The target was a bacterial metal-binding protein: MDFRRSLEMSLSREEFLRLLGAAVGPFVVAGDTVRRSGGDRNWSIRLVPLADRRMGAVVVPRHRVEILLEGCSEGEAAAFMERFHRGFLRGGG

The starting antibody Fv, numbered sequentially along each chain, was: VH: EVQLVESGGGLVQPGGSLRLSCAASGFTFDYTFYHWVRQAPGKGLEWVASISTNGIMKSYADSVKGRFTISADTSKNTAYLQMNSLRAEDTAVYYCARGGPKHLGNGLAYWGQGTLVTVSS VL: DIQMTQSPSSLSASVGDRVTITCRASQSIVTSVAWYQQKPGKAPKLLIYSTDKLQSGVPSRFSGSRSGTDFTLTISSLQPEDFATYYCQQDSLLNLDEATFGQGTKVEIK

Predicted starting complex, target first:
Amino acid sequence: MDFRRSLEMSLSREEFLRLLGAAVGPFVVAGDTVRRSGGDRNWSIRLVPLADRRMGAVVVPRHRVEILLEGCSEGEAAAFMERFHRGFLRGGG
Amino acid sequence: EVQLVESGGGLVQPGGSLRLSCAASGFTFDYTFYHWVRQAPGKGLEWVASISTNGIMKSYADSVKGRFTISADTSKNTAYLQMNSLRAEDTAVYYCARGGPKHLGNGLAYWGQGTLVTVSS
Amino acid sequence: DIQMTQSPSSLSASVGDRVTITCRASQSIVTSVAWYQQKPGKAPKLLIYSTDKLQSGVPSRFSGSRSGTDFTLTISSLQPEDFATYYCQQDSLLNLDEATFGQGTKVEIK
């Protein structure tokens, strides 16, 4: 089964990649796409830059984060999203 | 004392804008989401938008994408909902809600009183 | 997208009746549900979280259960203060950033 989630995230590409590795493990980068490193390749994430949010002199980077889970059971998809949410809820701040 | 207080509702014409606020107090550890949930007169609860307490993750219901923007000021423990291009069907009581600090997925234990948004000519 | 379908949409019952409300998730990835009570003019009140855990201060006549994608709220002996509208809400780990609700069940006095 394929599961798709789309989130808006207010962080830089560099910080996203740092937190992603901690949350869901190793990955490879191909252009605007990040894929699971390893055999079964059951997740990929596409980063789409959005217009930065301006807070006075501070520029806040923003991305649309498009998550694709391929060949997953519904339980496997839920487990991935739990790790993703926990990693980005606890990091970043 | 744990509290959520909404403000910013009112009467506005179609096409107009409003900004809602949800001020949180009394929370000590905070790895969860603020949710905006609305209820049209005589209707059920409808999820509108969510933002993580650190401001990083955001999601929107399809009915409001492109018109509403959720944001947070983590230094003030406050979430905001900027509502643009308002339509008559956006008329509702808007609640702010969130879970407790213990565990993800613990239900929405905390609700504000709600703030009424009326979109009418 | 996950949809939560409640049944019945309304019911009439007497004080002392056992009342059962069902909420069906559209997908098996919904592993957890919360239940809310709402009275007219008031914000919803959390009754049950994590499918079967009673929120602090909620009477023990309220209970929750799961069978597959069907989630059930039971009121073992309906009291006068229990006439209200009840909502389920998925709170599964897949959708922590969303708060999808069922359409509600109105419990009325017979």

Every structure and binding outcome described here was predicted by computation, not measured.

## Variant 1

Three swaps, Y to D at heavy position 31, M to R at heavy position 57 and S to Y at light position 92, were predicted to impair binding severely. Heavy M57 had nestled among target M9, H85, F88 and L89, a largely nonpolar patch where burying a charge was probably costly. The variant could not be placed reliably, and the starting design remained the incumbent.

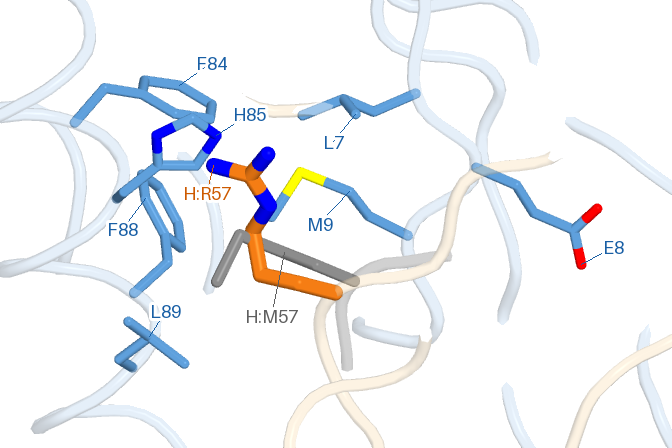
M (gray) to R (orange) at heavy position 57, overlaid on the incumbent's pose, with target M9, H85, F88 and L89 in blue. Here and below, any dashes link polar atoms that lie close in one sampled model; some don't hold up in repeat predictions, and the text doesn't count them.

## Variant 2

Swapping L to Y at heavy position 104 and N to T at light position 95 left predicted affinity about the same. The tyrosine kept leucine's contact with target L89 but not R86. The threonine rested against target R5, which asparagine had hydrogen-bonded, and light I29 reached target M1. These trades may have balanced, and neither swap was kept.

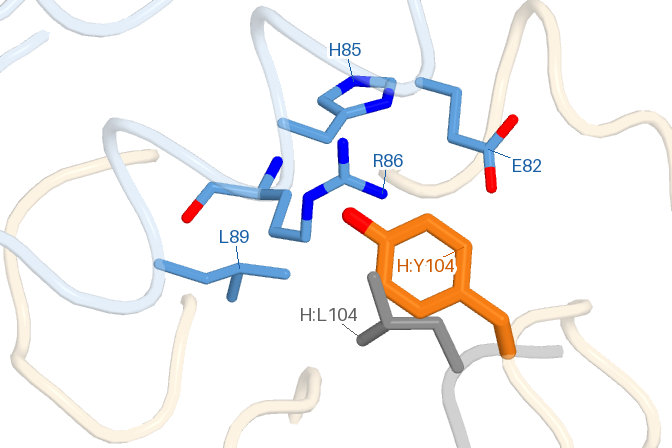
L to Y at heavy position 104, with target E82, H85, R86 and L89.

## Variant 3

A much weaker binder was expected from M to K at heavy position 57, L to G at light position 94 and D to L at light position 97. No dependable complex emerged, but each swap carried a plausible cost. Lysine brought charge to the nonpolar patch, glycine removed the side chain covering target A77, A78 and M81, and leucine could not reproduce aspartate's salt bridge to target R5.

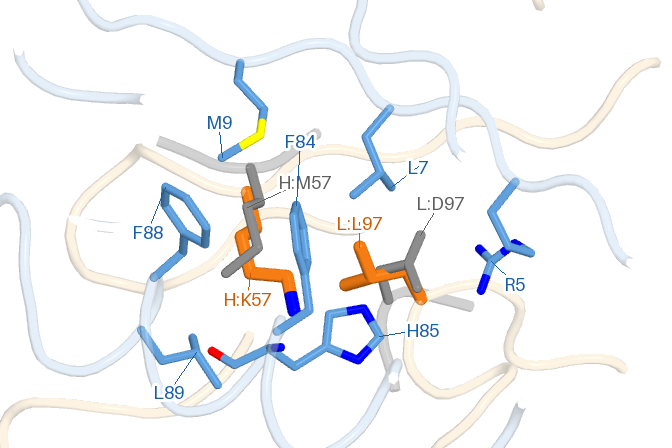
M to K at heavy position 57 and D to L at light position 97, overlaid on the incumbent's pose, with target R5, L7, H85 and F88.

## Variant 4

M to R at heavy position 57, paired with L to F at heavy position 104, was expected to reduce affinity sharply. The new contacts could not be established. Because heavy position 104 had already accepted an aromatic ring, suspicion fell on the arginine, although no variant tested it alone.

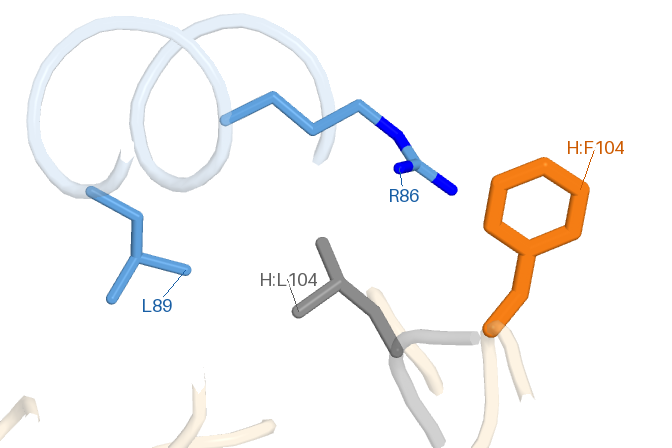
L to F at heavy position 104, superimposed on the incumbent's pose, with target R86 and L89.

## Variant 5

With S to K at heavy position 59, L to P at heavy position 104 and L to K at light position 96, the design was expected to be a far weaker binder. The serine had grazed target R5 and L7, while the leucines had covered target H85, R86 and L89. Lysines near arginines, or proline's restricted backbone, could have been responsible, but the pose was too uncertain to tell.

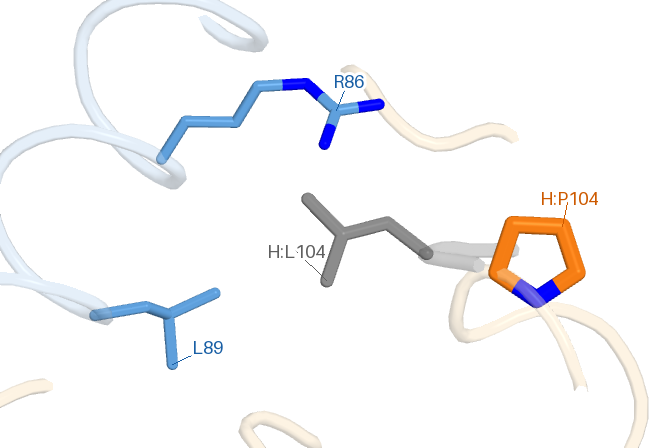
L to P at heavy position 104, overlaid on the incumbent's pose, with target R86 and L89.

## Variant 6

I to V at light position 29 and L to F at light position 93 were predicted to leave binding essentially unchanged. Valine preserved the contact with target F3. Where leucine had skimmed the target helix, phenylalanine leaned on target E82 and formed a backbone hydrogen bond with target H85. The added contacts brought no evident benefit, and the incumbent stayed.

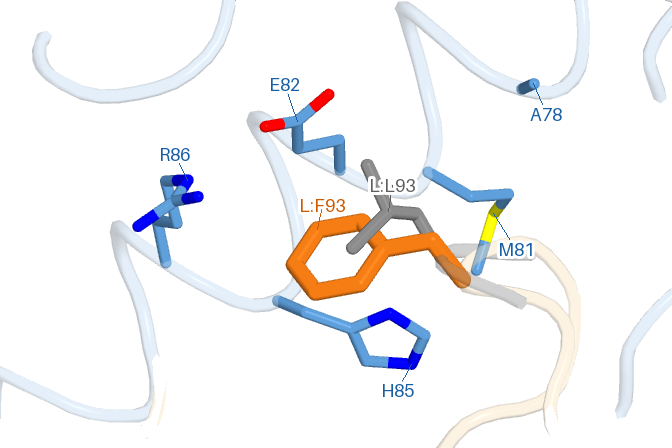
L to F at light position 93, with target A78, M81, E82 and H85.

## Variant 7

Swaps of I to F at heavy position 56 and S to D at light position 28 were expected to reduce affinity. Phenylalanine kept the backbone hydrogen bond to target S10 and contacts with target L11 and G92, but exchanged target M9 for L19 and G91. Light position 28 stayed peripheral, brushing target M1 instead of E74. The contacts did not clearly explain the decline.

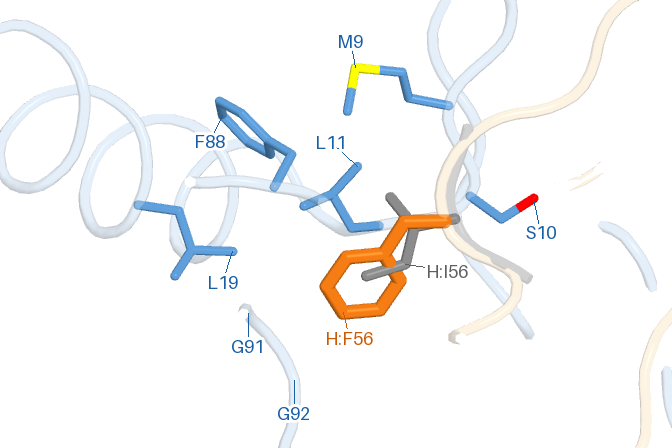
I to F at heavy position 56, with target M9, S10, L11, L19, G91 and G92.

## Variant 8

Three swaps, K to L at heavy position 58, I to D at light position 29 and L to W at light position 96, were predicted to improve binding. Heavy L58 retained the backbone hydrogen bond and packing with target E8 while removing a positive charge near target R53. Light D29 traded contact with target F3 for a salt bridge to target R5. Light W96 spanned target L7 and H85, where leucine had reached only H85.

Better charge matching and broader packing may both have contributed. This variant became the incumbent.

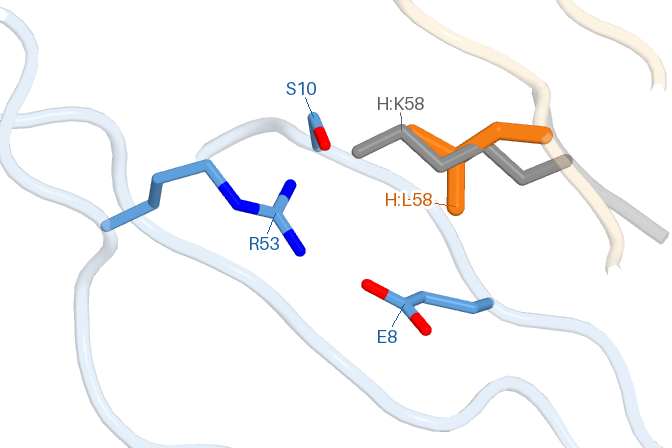
K to L at heavy position 58, with target E8, S10 and R53.

## Variant 9

Combining S to D at heavy position 52 with N to L at heavy position 54 was predicted to impair binding greatly. The serine had lain at the edge of target L89, an unpromising neighbor for a charge. The asparagine had originally hydrogen-bonded to the backbone of target F88, L89 and G91, which a leucine side chain could not do. Without a trustworthy pose, both explanations remained tentative.

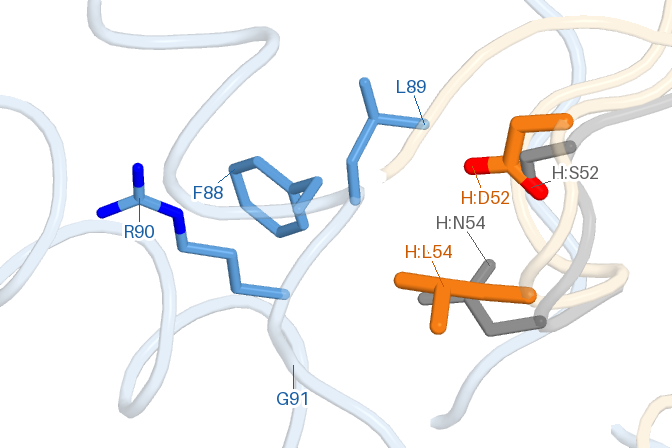
S to D at heavy position 52 and N to L at heavy position 54, overlaid on the incumbent's pose, with target F88 through G91.

## Variant 10

S to Y at heavy position 52, N to H at light position 95 and D to K at light position 97 were expected to reduce affinity drastically. No reliable arrangement was found. Tyrosine may have crowded target L89, and histidine may have disrupted asparagine's hydrogen bond to target R5. Lysine replaced an aspartate lying against target L7 and could have repelled the nearby target R5.

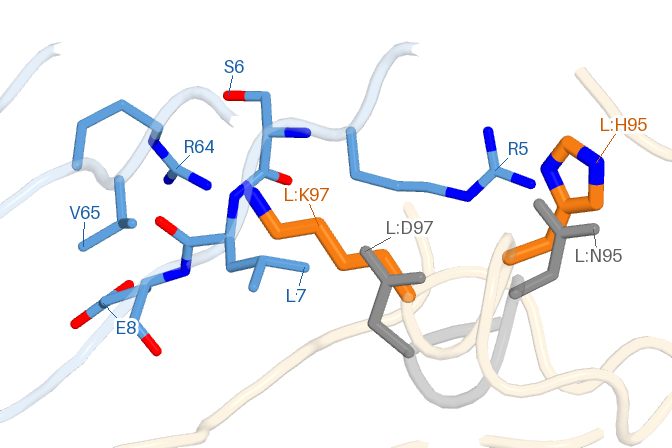
N to H at light position 95 and D to K at light position 97, superimposed on the incumbent's pose, with target R5 through E8.

## Variant 11

A stronger binder was expected from Y to D at heavy position 31, G to Q at heavy position 99 and D to Y at light position 97. Light Y97 covered target S6, L7 and H85, whereas the incumbent's aspartate had met only L7. Heavy D31 touched target L89 and R90 more lightly than tyrosine had, and heavy position 99 made no lasting contact before or after. Heavy M57 gained target L7, M9 and L89, though some contacts with the helix were lost.

The new ring offered a plausible but unisolated explanation. All three swaps were carried forward, showing that heavy D31, also present in variant 1, could be tolerated.

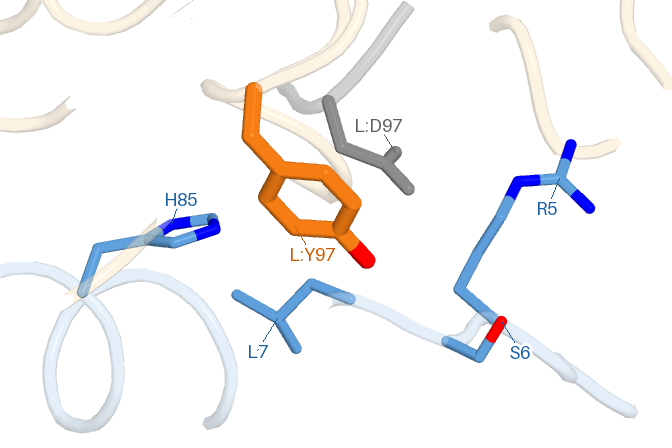
D to Y at light position 97, with target R5, S6, L7 and H85.

## Variant 12

S to F at light position 92 and L to K at light position 93 were expected to enhance affinity. Their own contacts did not explain this: position 92 still had no stable partner, and lysine only brushed target A78, against which leucine had packed. The effect may have been indirect, since heavy H103 gained a hydrogen bond to target E82, heavy D31 settled against target L89 and light T31 met target M1. Light Q27 lost its hydrogen bond to target R5, and light L94 left target M81. This became the incumbent.

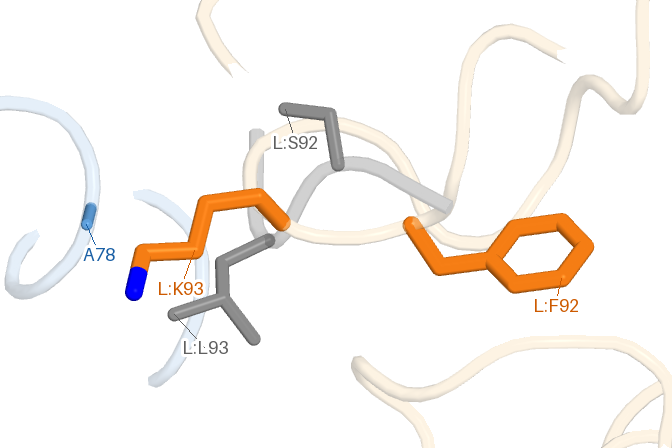
S to F at light position 92 and L to K at light position 93, with target A78.

## Variant 13

The variant carrying V to L at light position 30 and E to Q at light position 98 was expected to be a weaker binder. Position 30 remained marginal, grazing target E74 instead of R5. Neutral glutamine gave up glutamate's salt bridge to target R5, the likelier cost. Hydrogen bonds from light Q90 to target R5 and heavy H103 to target E82 also disappeared.

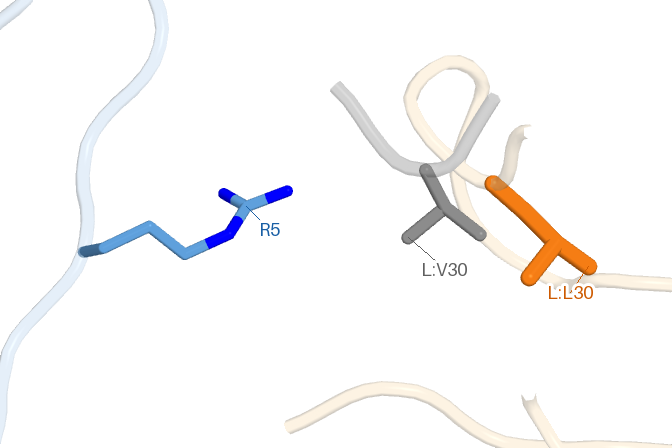
V to L at light position 30, with target R5.

## Variant 14

Three heavy-chain swaps, F to E at position 33, N to F at position 54 and L to I at position 58, were predicted to impair binding severely. Heavy E33 replaced a glancing contact with target L89 with a hydrogen bond to target H85, and heavy I58 held target E8 as before. Heavy F54 lay against target L89 and R90 but forfeited asparagine's hydrogen bond to the target F88 backbone. Together with variant 9, this suggested that nonpolar bulk could not replace that bond.

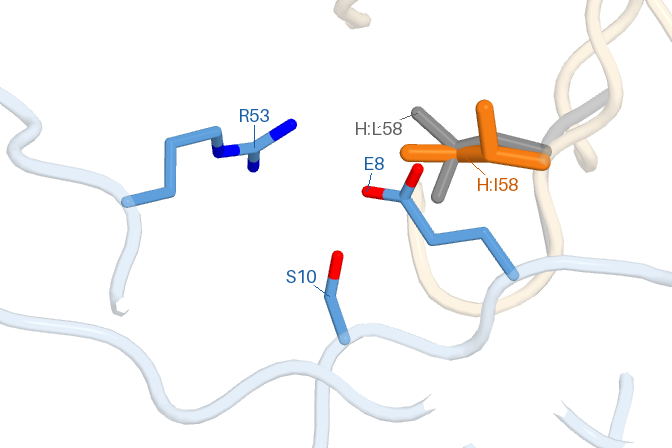
L to I at heavy position 58, with target E8, S10 and R53.

## Variant 15

Q to F at light position 27 and L to Y at light position 94 were expected to reduce affinity greatly. Phenylalanine lost glutamine's faint contact with target R5. Tyrosine retained target F3, A77 and A78 and hydrogen-bonded to the target E74 backbone, but lost target M1. Light I2, light T31 and heavy H103 also lost contacts, so the larger rings may have shifted the wider interface.

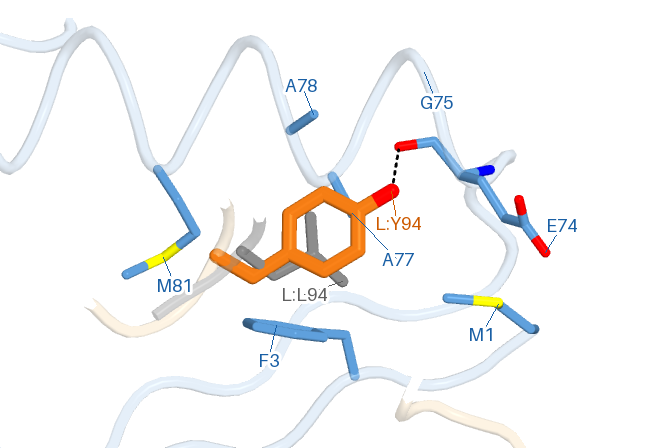
L to Y at light position 94, with target M1, F3, E74, A77 and A78.

## What the predictions favored

The best design was variant 12, which also carried the swaps of variants 8 and 11 and was expected to be a far stronger binder than the start: VH: EVQLVESGGGLVQPGGSLRLSCAASGFTFDDTFYHWVRQAPGKGLEWVASISTNGIMLSYADSVKGRFTISADTSKNTAYLQMNSLRAEDTAVYYCARQGPKHLGNGLAYWGQGTLVTVSS VL: DIQMTQSPSSLSASVGDRVTITCRASQSDVTSVAWYQQKPGKAPKLLIYSTDKLQSGVPSRFSGSRSGTDFTLTISSLQPEDFATYYCQQDFKLNWYEATFGQGTKVEIK

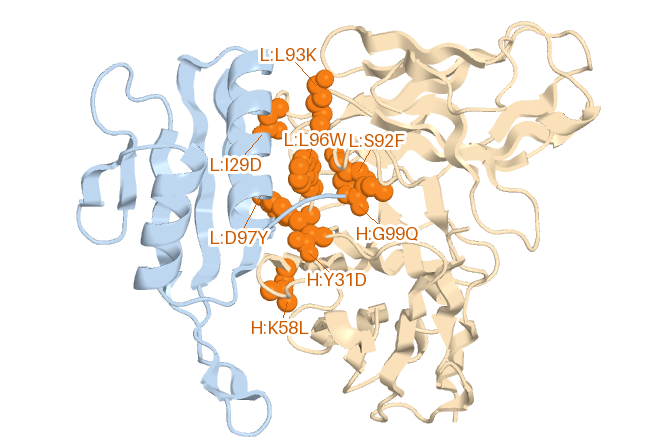
The final complex, with the target pale blue, the binder pale orange and side chains differing from the start as orange spheres.

In this confidently modelled interface, the predictions favored a flexible nonpolar methionine at heavy position 57, against target L7, M9, H85, F88 and L89. Aliphatic residues at heavy positions 56 and 58 paired through their backbones with target S10 and E8. Polar heavy N54 and H103 supplied hydrogen bonds to the target F88 backbone and target E82, respectively.

On the light chain, they favored acidic residues at positions 29 and 98 around target R5, supported by light Q90. Aromatic rings at light positions 96 and 97 surrounded target H85, leucine at light position 94 fitted against target M1, F3, A77 and A78, and light R66 formed a salt bridge with target E74.

Because swaps always came in groups, each preference remained an inference. The predictions argued against positive charge at heavy position 57 or light positions 96 and 97, nonpolar replacements for heavy N54, neutralizing light E98, and aromatic bulk at heavy position 56 or light position 94.